# Side-chain substitutions in a minibinder against a bacterial DUF302 protein

A surface that mixes charged side chains with exposed nonpolar ones poses a double problem: a binder must cover the greasy parts without stranding polar groups away from water. The site studied here, on a bacterial DUF302 domain-containing protein, was of this kind. All structures and binding outcomes below came from computation, and none was measured.

Target sequence: MIQDESTLVHREYVSDRPFEAVVEDFEAVVGTLEDPSLQEALTASGDEAGFEARIRAAEGPSGFMKFFVADHGAWLARVGQKARARMYVIGNPLIARTMLRHDVAMGLHVPVRVLIHEHRDGKCHLGYDVPSSLMARLGNEELLVAARKLDDKLAMLAEQVTGDSARG

Starting 76-residue minibinder: HLTPEERRRREYRRFFREFRRRARERRGLEGLSAAEEFRFLRAARDGDEEAREILREFFPDQEDFYNEFFDFFFDD

Folding the sequences together gives this model.
């Protein structure tokens, strides 16, 4: 067993827009895997050019696809808790391969997780752990150069959807 | 002091704010959603001439900058 400790950078974007509006805009800019034809396109056998074409057809306007959603609010309601929280798993294999080619161990950290929730402060929050901070433990500078590009793509997505900016 | 990464993010935020401001002032572009903004910018990156002409109108003499933005955000 090997155990490492490292510093994680977490980002929260705070929106004056209601939860439903932020979720609607977020889902409009990402693609989805809930459509069976998209899932078939991603798993279909074929050559590299065919794979890339299917990914490009499935990605949303932001260049991200939604692989999974955990609607925590929906199931918490069944046990009497009123909460609005959705955890999304998003990514793009074409983006991920720019990092995986340097070290496949970063594959633990993609696709990325994004949480949209109503915070106790009364506002909608969009949060995620910064990809390059999660990957820094691998000690690969070429990987980190590519990962910082993903950091900026996520920041842009979050800012556009929430109307907020990361504090510098 | 800003890291190069933080400086780049600030430049891209400034670009988006100015794009939205000019779009609100131009007939036919008022009130773009986040999805419509991404679609417009992706179309311009992909060579849509109408979208590129609008960007040249909004950002004269800045074609190198927004082409670098497209390469950064929409290329792998």
């Amino acid at each position: 067993m090997i155990q490492d400790e490292s510093t994680l950078v977490h980002r929260e974007y705070v929106s004056d827009r209601p939860f439903e509006a932020v979720v609607e805009d977020f889902e409009a800019v990402v693609g989805t895997l809930e459509d069976p034809s998209l899932q078939e396109a991603l798993t279909a056998s074929g050559d590299e050019a065919g794979f890339e074409a299917r990914i490009r057809a499935a990605e949303g306007p932001s260049g991200f696809m939604k692989f999974f959603v955990a609607d925590h609010g929906a199931w918490l309601a069944r046990v009497g808790q009123k909460a609005r929280a959705r955890m999304y798993v998003i990514g793009n294999p074409l983006i991920a391969r720019t990092m995986l080619r340097h070290d496949v161990a970063m594959g633990l950290h993609v696709p990325v997780r994004v949480l949209i929730h109503e915070h106790r402060d009364g506002k909608c929050h969009l949060g995620y752990d910064v990809p390059s901070s999660l990957m820094a433990r691998l000690g690969n500078e070429e990987l980190l150069v590519a990962a910082r590009k993903l950091d900026d793509k996520l920041a842009m997505l979050a800012e556009q959807v929430t109307g907020d900016s990361a504090r510098g | 002091h800003l890291t190069p990464e933080e400086r780049r993010r600030r430049e891209y935020r400034r670009f988006f704010r100015e794009f939205r401001r000019r779009a609100r002032e131009r007939r036919g572009l008022e009130g773009l959603s986040a999805a419509e903004e991404f679609r417009f910018l992706r179309a311009a990156r992909d060579g849509d001439e109408e979208a590129r002409e609008i960007l040249r109108e909004f950002f004269p003499d800045q074609e190198d900058f927004y082409n670098e933005f497209f390469d950064f955000f929409f290329d792998d």

Each round made one substitution in the parent, meaning the best design up to that point.

## Helix 1, helix 4 and the binder's tail

Round 1 changed glutamate 5 to phenylalanine in binder helix 1, where the glutamate had no lasting contact with the target. The variant was predicted to bind on par with the parent and was not kept. The ring found no partner either, suggesting that this position lay outside the interface.

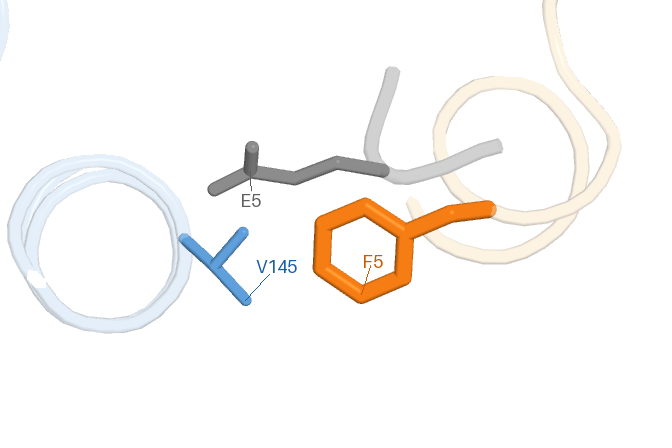
Glutamate 5 to phenylalanine near target Val145, with the old binder laid onto the new pose; the old side chain is gray, the new one orange and target residues blue. These views use one predicted model apiece and draw its polar contacts as dashes; the discussion ignores those that don't recur across predictions.

Round 2 changed phenylalanine 73 to leucine in helix 4. The ring had rested against target Lys153 and Met156, and its backbone had hydrogen-bonded to that lysine. Carrying leucine, the binder bound better in the model and became the parent. Leu73 kept the hydrogen bond and the methionine contact, while binder Phe72 also reached target Met156. The smaller side chain may have let the helix settle more comfortably.

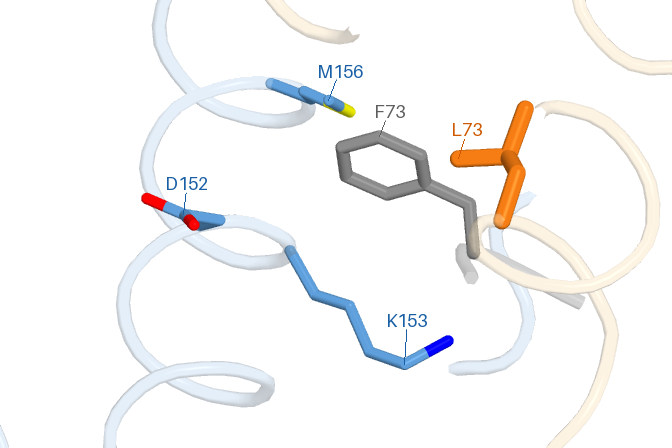
Phenylalanine 73 to leucine, with target Asp152, Lys153 and Met156.

Round 3 changed arginine 9 to methionine in helix 1. The arginine had formed a salt bridge with target Asp152 while lying against the like-charged target Arg148. The substitution made the predicted interaction neither stronger nor weaker, and Arg9 stayed. Methionine still touched target Asp152, and losing an attraction and a repulsion together may have evened out.

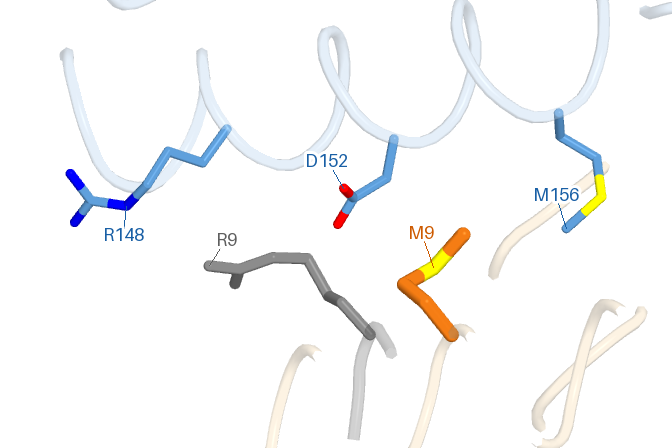
Arginine 9 to methionine, with target Arg148, Asp152 and Met156.

Round 4 changed aspartate 76 to serine at the binder's C-terminus, where it had paired with target Arg56 and touched target Leu94. Modelled in complex, the variant seemed no different as a binder and was set aside. Serine hydrogen-bonded to the backbone of target Leu94, and the backbone of binder Phe74 engaged target Arg56, perhaps compensating for the salt bridge.

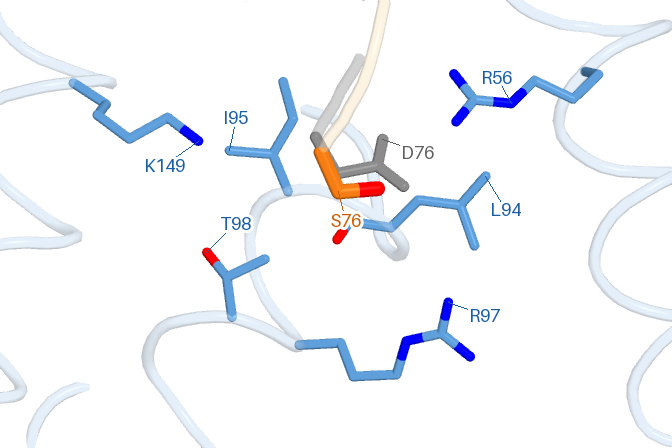
Aspartate 76 to serine, with target Arg56, Leu94 and Ile95 among the residues drawn.

Round 5 changed phenylalanine 72 to isoleucine in helix 4. The ring had covered target Lys149, Asp152 and Met156, with a backbone hydrogen bond to target Lys153. So edited, the binder was expected to bind about as strongly, and the parent stood. Isoleucine kept all of these but the Lys149 contact, so an aliphatic side chain apparently sufficed.

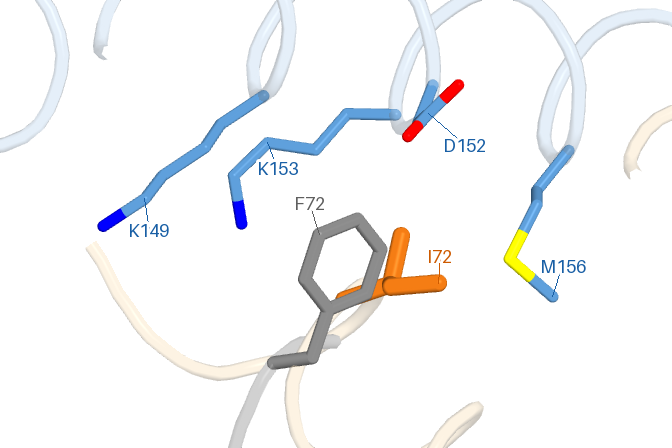
Phenylalanine 72 to isoleucine, with target Lys149, Asp152, Lys153 and Met156.

## Helix 2 and the C-terminal segment

Round 6 changed alanine 35 to asparagine in helix 2, where the methyl group had sat against target Ala28. The variant was computed to be the weaker binder and was dropped. Asparagine only grazed target Ala28, Val29 and Pro61. A larger, polar amide probably suited this nonpolar spot poorly.

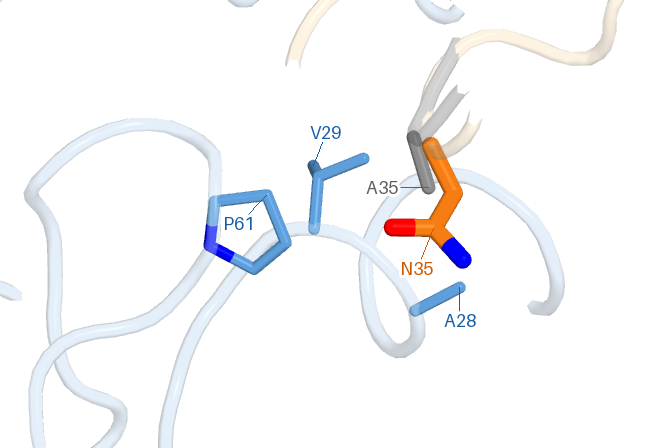
Alanine 35 to asparagine, with target Ala28, Val29 and Pro61.

Round 7 changed phenylalanine 72 to glutamine, again replacing the ring that lay across target Lys149, Asp152 and Met156. Binding was predicted to be weaker than the parent's, so Phe72 remained. Glutamine preserved only the backbone hydrogen bond to target Lys153. Since isoleucine had been tolerated, the loss probably reflected missing nonpolar contact more than missing aromaticity.

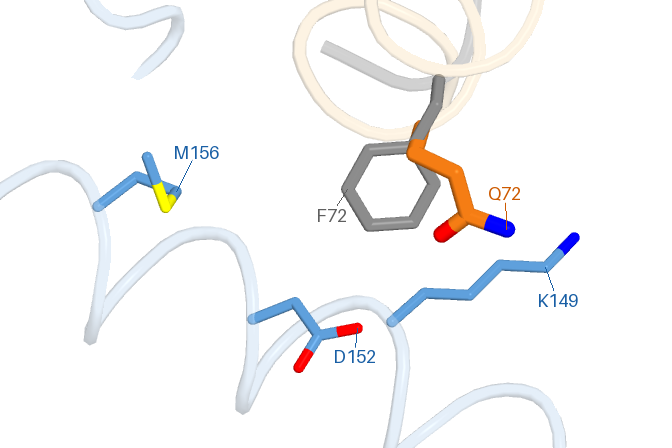
Phenylalanine 72 to glutamine, with target Lys149, Asp152 and Met156.

Round 8 changed phenylalanine 70 to leucine, at a helix 4 position with no persistent target contact. With this substitution the binder was modelled to bind better, and it became the parent, now carrying Leu70 and Leu73. Leucine did not reach the target either, so the contacts did not explain the gain. An effect on the binder's own packing was one possibility.

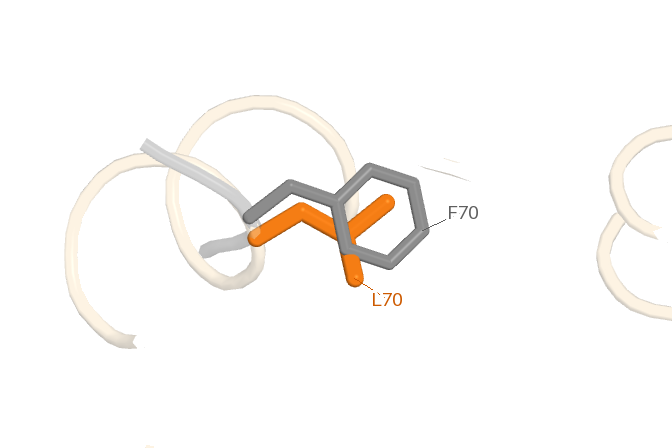
Phenylalanine 70 to leucine, with no target residue close enough to be drawn.

Round 9 changed aspartate 76 to lysine, reversing a charge that had paired with target Arg56 beside target Leu94 and Ile95. This left the computed interaction about as strong as before, and it was not adopted. Lysine sat near the like-charged target Arg56 but bridged to target Glu59 and touched target Asn92, Leu94 and Ile95. With both charges nearby, the tail could apparently find a partner either way.

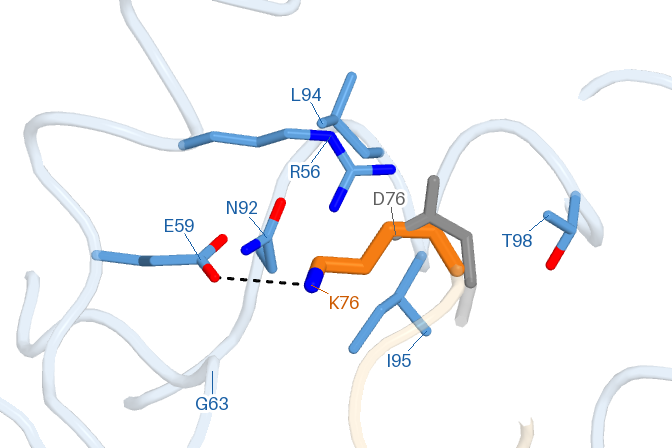
Aspartate 76 to lysine, with target Arg56, Glu59, Asn92, Leu94 and Ile95 among the residues drawn.

## Around target Met156

Round 10 changed phenylalanine 16 to isoleucine in helix 1, where the ring had leaned on target Met156 and Gln160. In the modelled complex the variant appeared to be a weaker binder, and it was discarded. Isoleucine held neither contact, and binder Arg13 also lost touch with target Met156. The shorter, branched side chain probably could not span the gap.

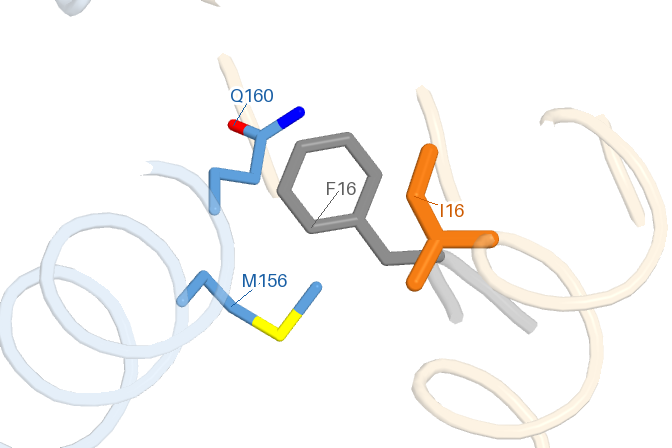
Phenylalanine 16 to isoleucine, with target Met156 and Gln160.

Round 11 changed leucine 73 to phenylalanine, restoring the starting residue alongside Leu70. In this parent, Leu73 had held the target steadily only through its backbone hydrogen bond to Lys153. The edited binder was expected to bind less strongly, so leucine stayed. The ring regained contact with target Lys153 and Met156, but binder Phe72 lost its backbone hydrogen bond to that lysine. As in round 2, the bulkier residue seemed to seat the helix less well, despite touching more of the target.

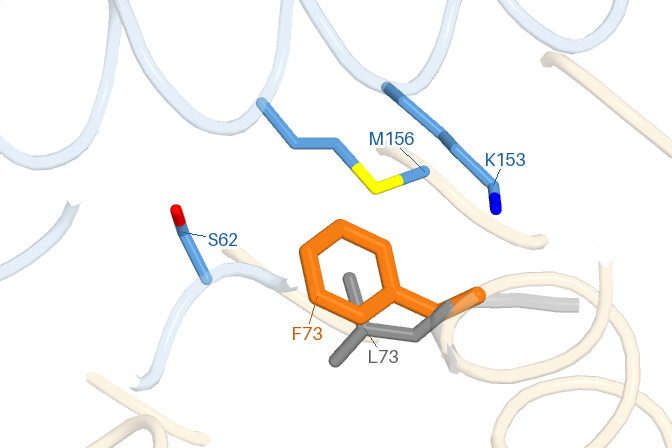
Leucine 73 to phenylalanine, with target Ser62, Lys153 and Met156.

## Helix 2, the target loop and Gln160

Round 12 changed arginine 42 to threonine in helix 2. The arginine had formed a salt bridge with target Glu59 and a hydrogen bond to the backbone of target Pro61. Of parent and variant, the variant was the weaker predicted binder and was not kept. Threonine lost both interactions, presumably because it lacked the reach and charge to engage this loop.

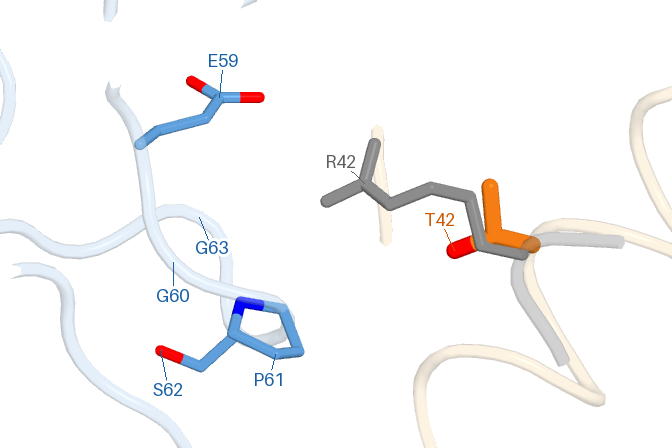
Arginine 42 to threonine, with the target loop from Glu59 to Gly63.

Round 13 changed glutamate 37 to arginine in helix 2, where the glutamate had hydrogen-bonded to target Gln160. The variant was predicted to bind far more strongly and became the parent. Arginine hydrogen-bonded to both the side chain and the backbone of target Gln160. That residue lay near the end of a helix, where exposed carbonyls tend to welcome a positively charged donor, which may explain the large gain.

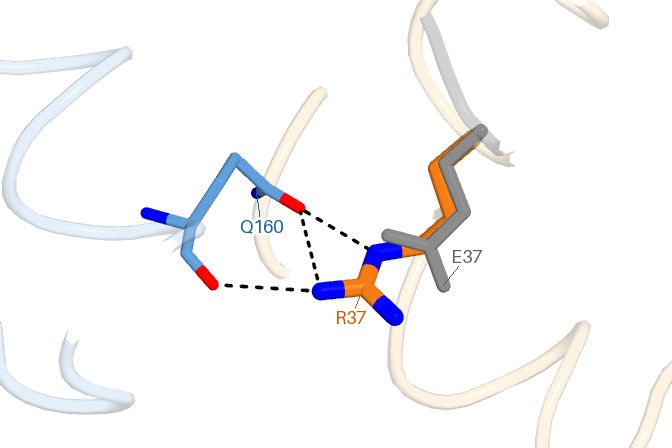
Glutamate 37 to arginine, with target Gln160.

Round 14 changed phenylalanine 38 to methionine in helix 2. The ring had nestled among target Val29, Pro61, Ser62 and Gln160. Carrying methionine, the binder bound worse in the model, and Phe38 was retained. Methionine touched the same residues, so the contacts alone did not explain the loss. A flat, rigid ring may have filled the space better than a flexible chain.

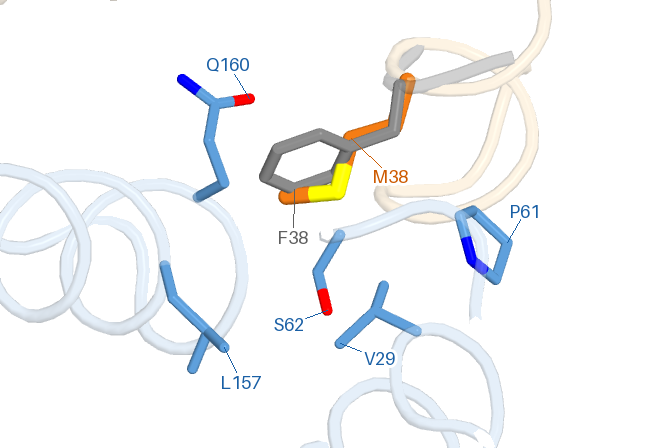
Phenylalanine 38 to methionine, with target Val29, Pro61, Ser62, Leu157 and Gln160.

Round 15 changed arginine 39 to valine, at a helix 2 position that had rested against target Pro61. The substitution made no clear difference to the predicted interaction, and the parent stood. Valine kept the proline contact, suggesting that the arginine's charge contributed little.

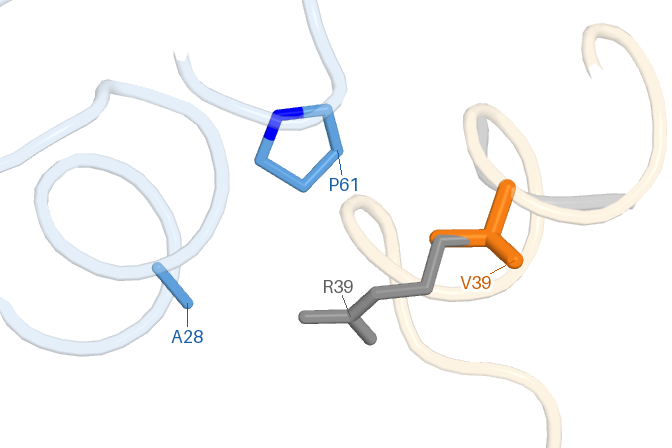
Arginine 39 to valine, with target Ala28 and Pro61.

## What the target wants from a binder

The best design carried Arg37, Leu70 and Leu73. Its interface was modelled with confidence, and it was predicted to bind far better than the starting design.

Final sequence: HLTPEERRRREYRRFFREFRRRARERRGLEGLSAAERFRFLRAARDGDEEAREILREFFPDQEDFYNEFLDFLFDD

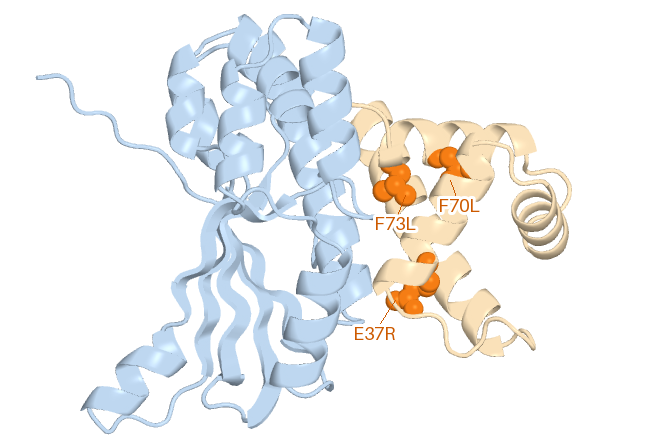
The whole final complex, with the target pale blue, the binder pale orange and the side chains that differ from the start as orange spheres.

The predictions favored long, positively charged hydrogen-bond donors on binder helix 2: Arg37 for target Gln160, and Arg42 for target Glu59 and the Pro61 backbone. Between them, they favored an aromatic ring at binder position 38 and, nearby, a small alanine at 35 facing target Ala28. Around target Met156, they favored phenylalanine at binder position 16, a sizeable nonpolar residue at 72, and leucine over phenylalanine at 73. Leucine was also preferred at 70, away from the target.

Binder positions 5, 9, 39 and 76 tolerated the replacements tried, although two of those replacements removed a salt bridge at 76 and another did so at 9. What the predictions disfavored was a polar amide at 35 or 72, a shorter side chain at 16 or 42, a flexible chain in place of the ring at 38, and extra bulk at 73.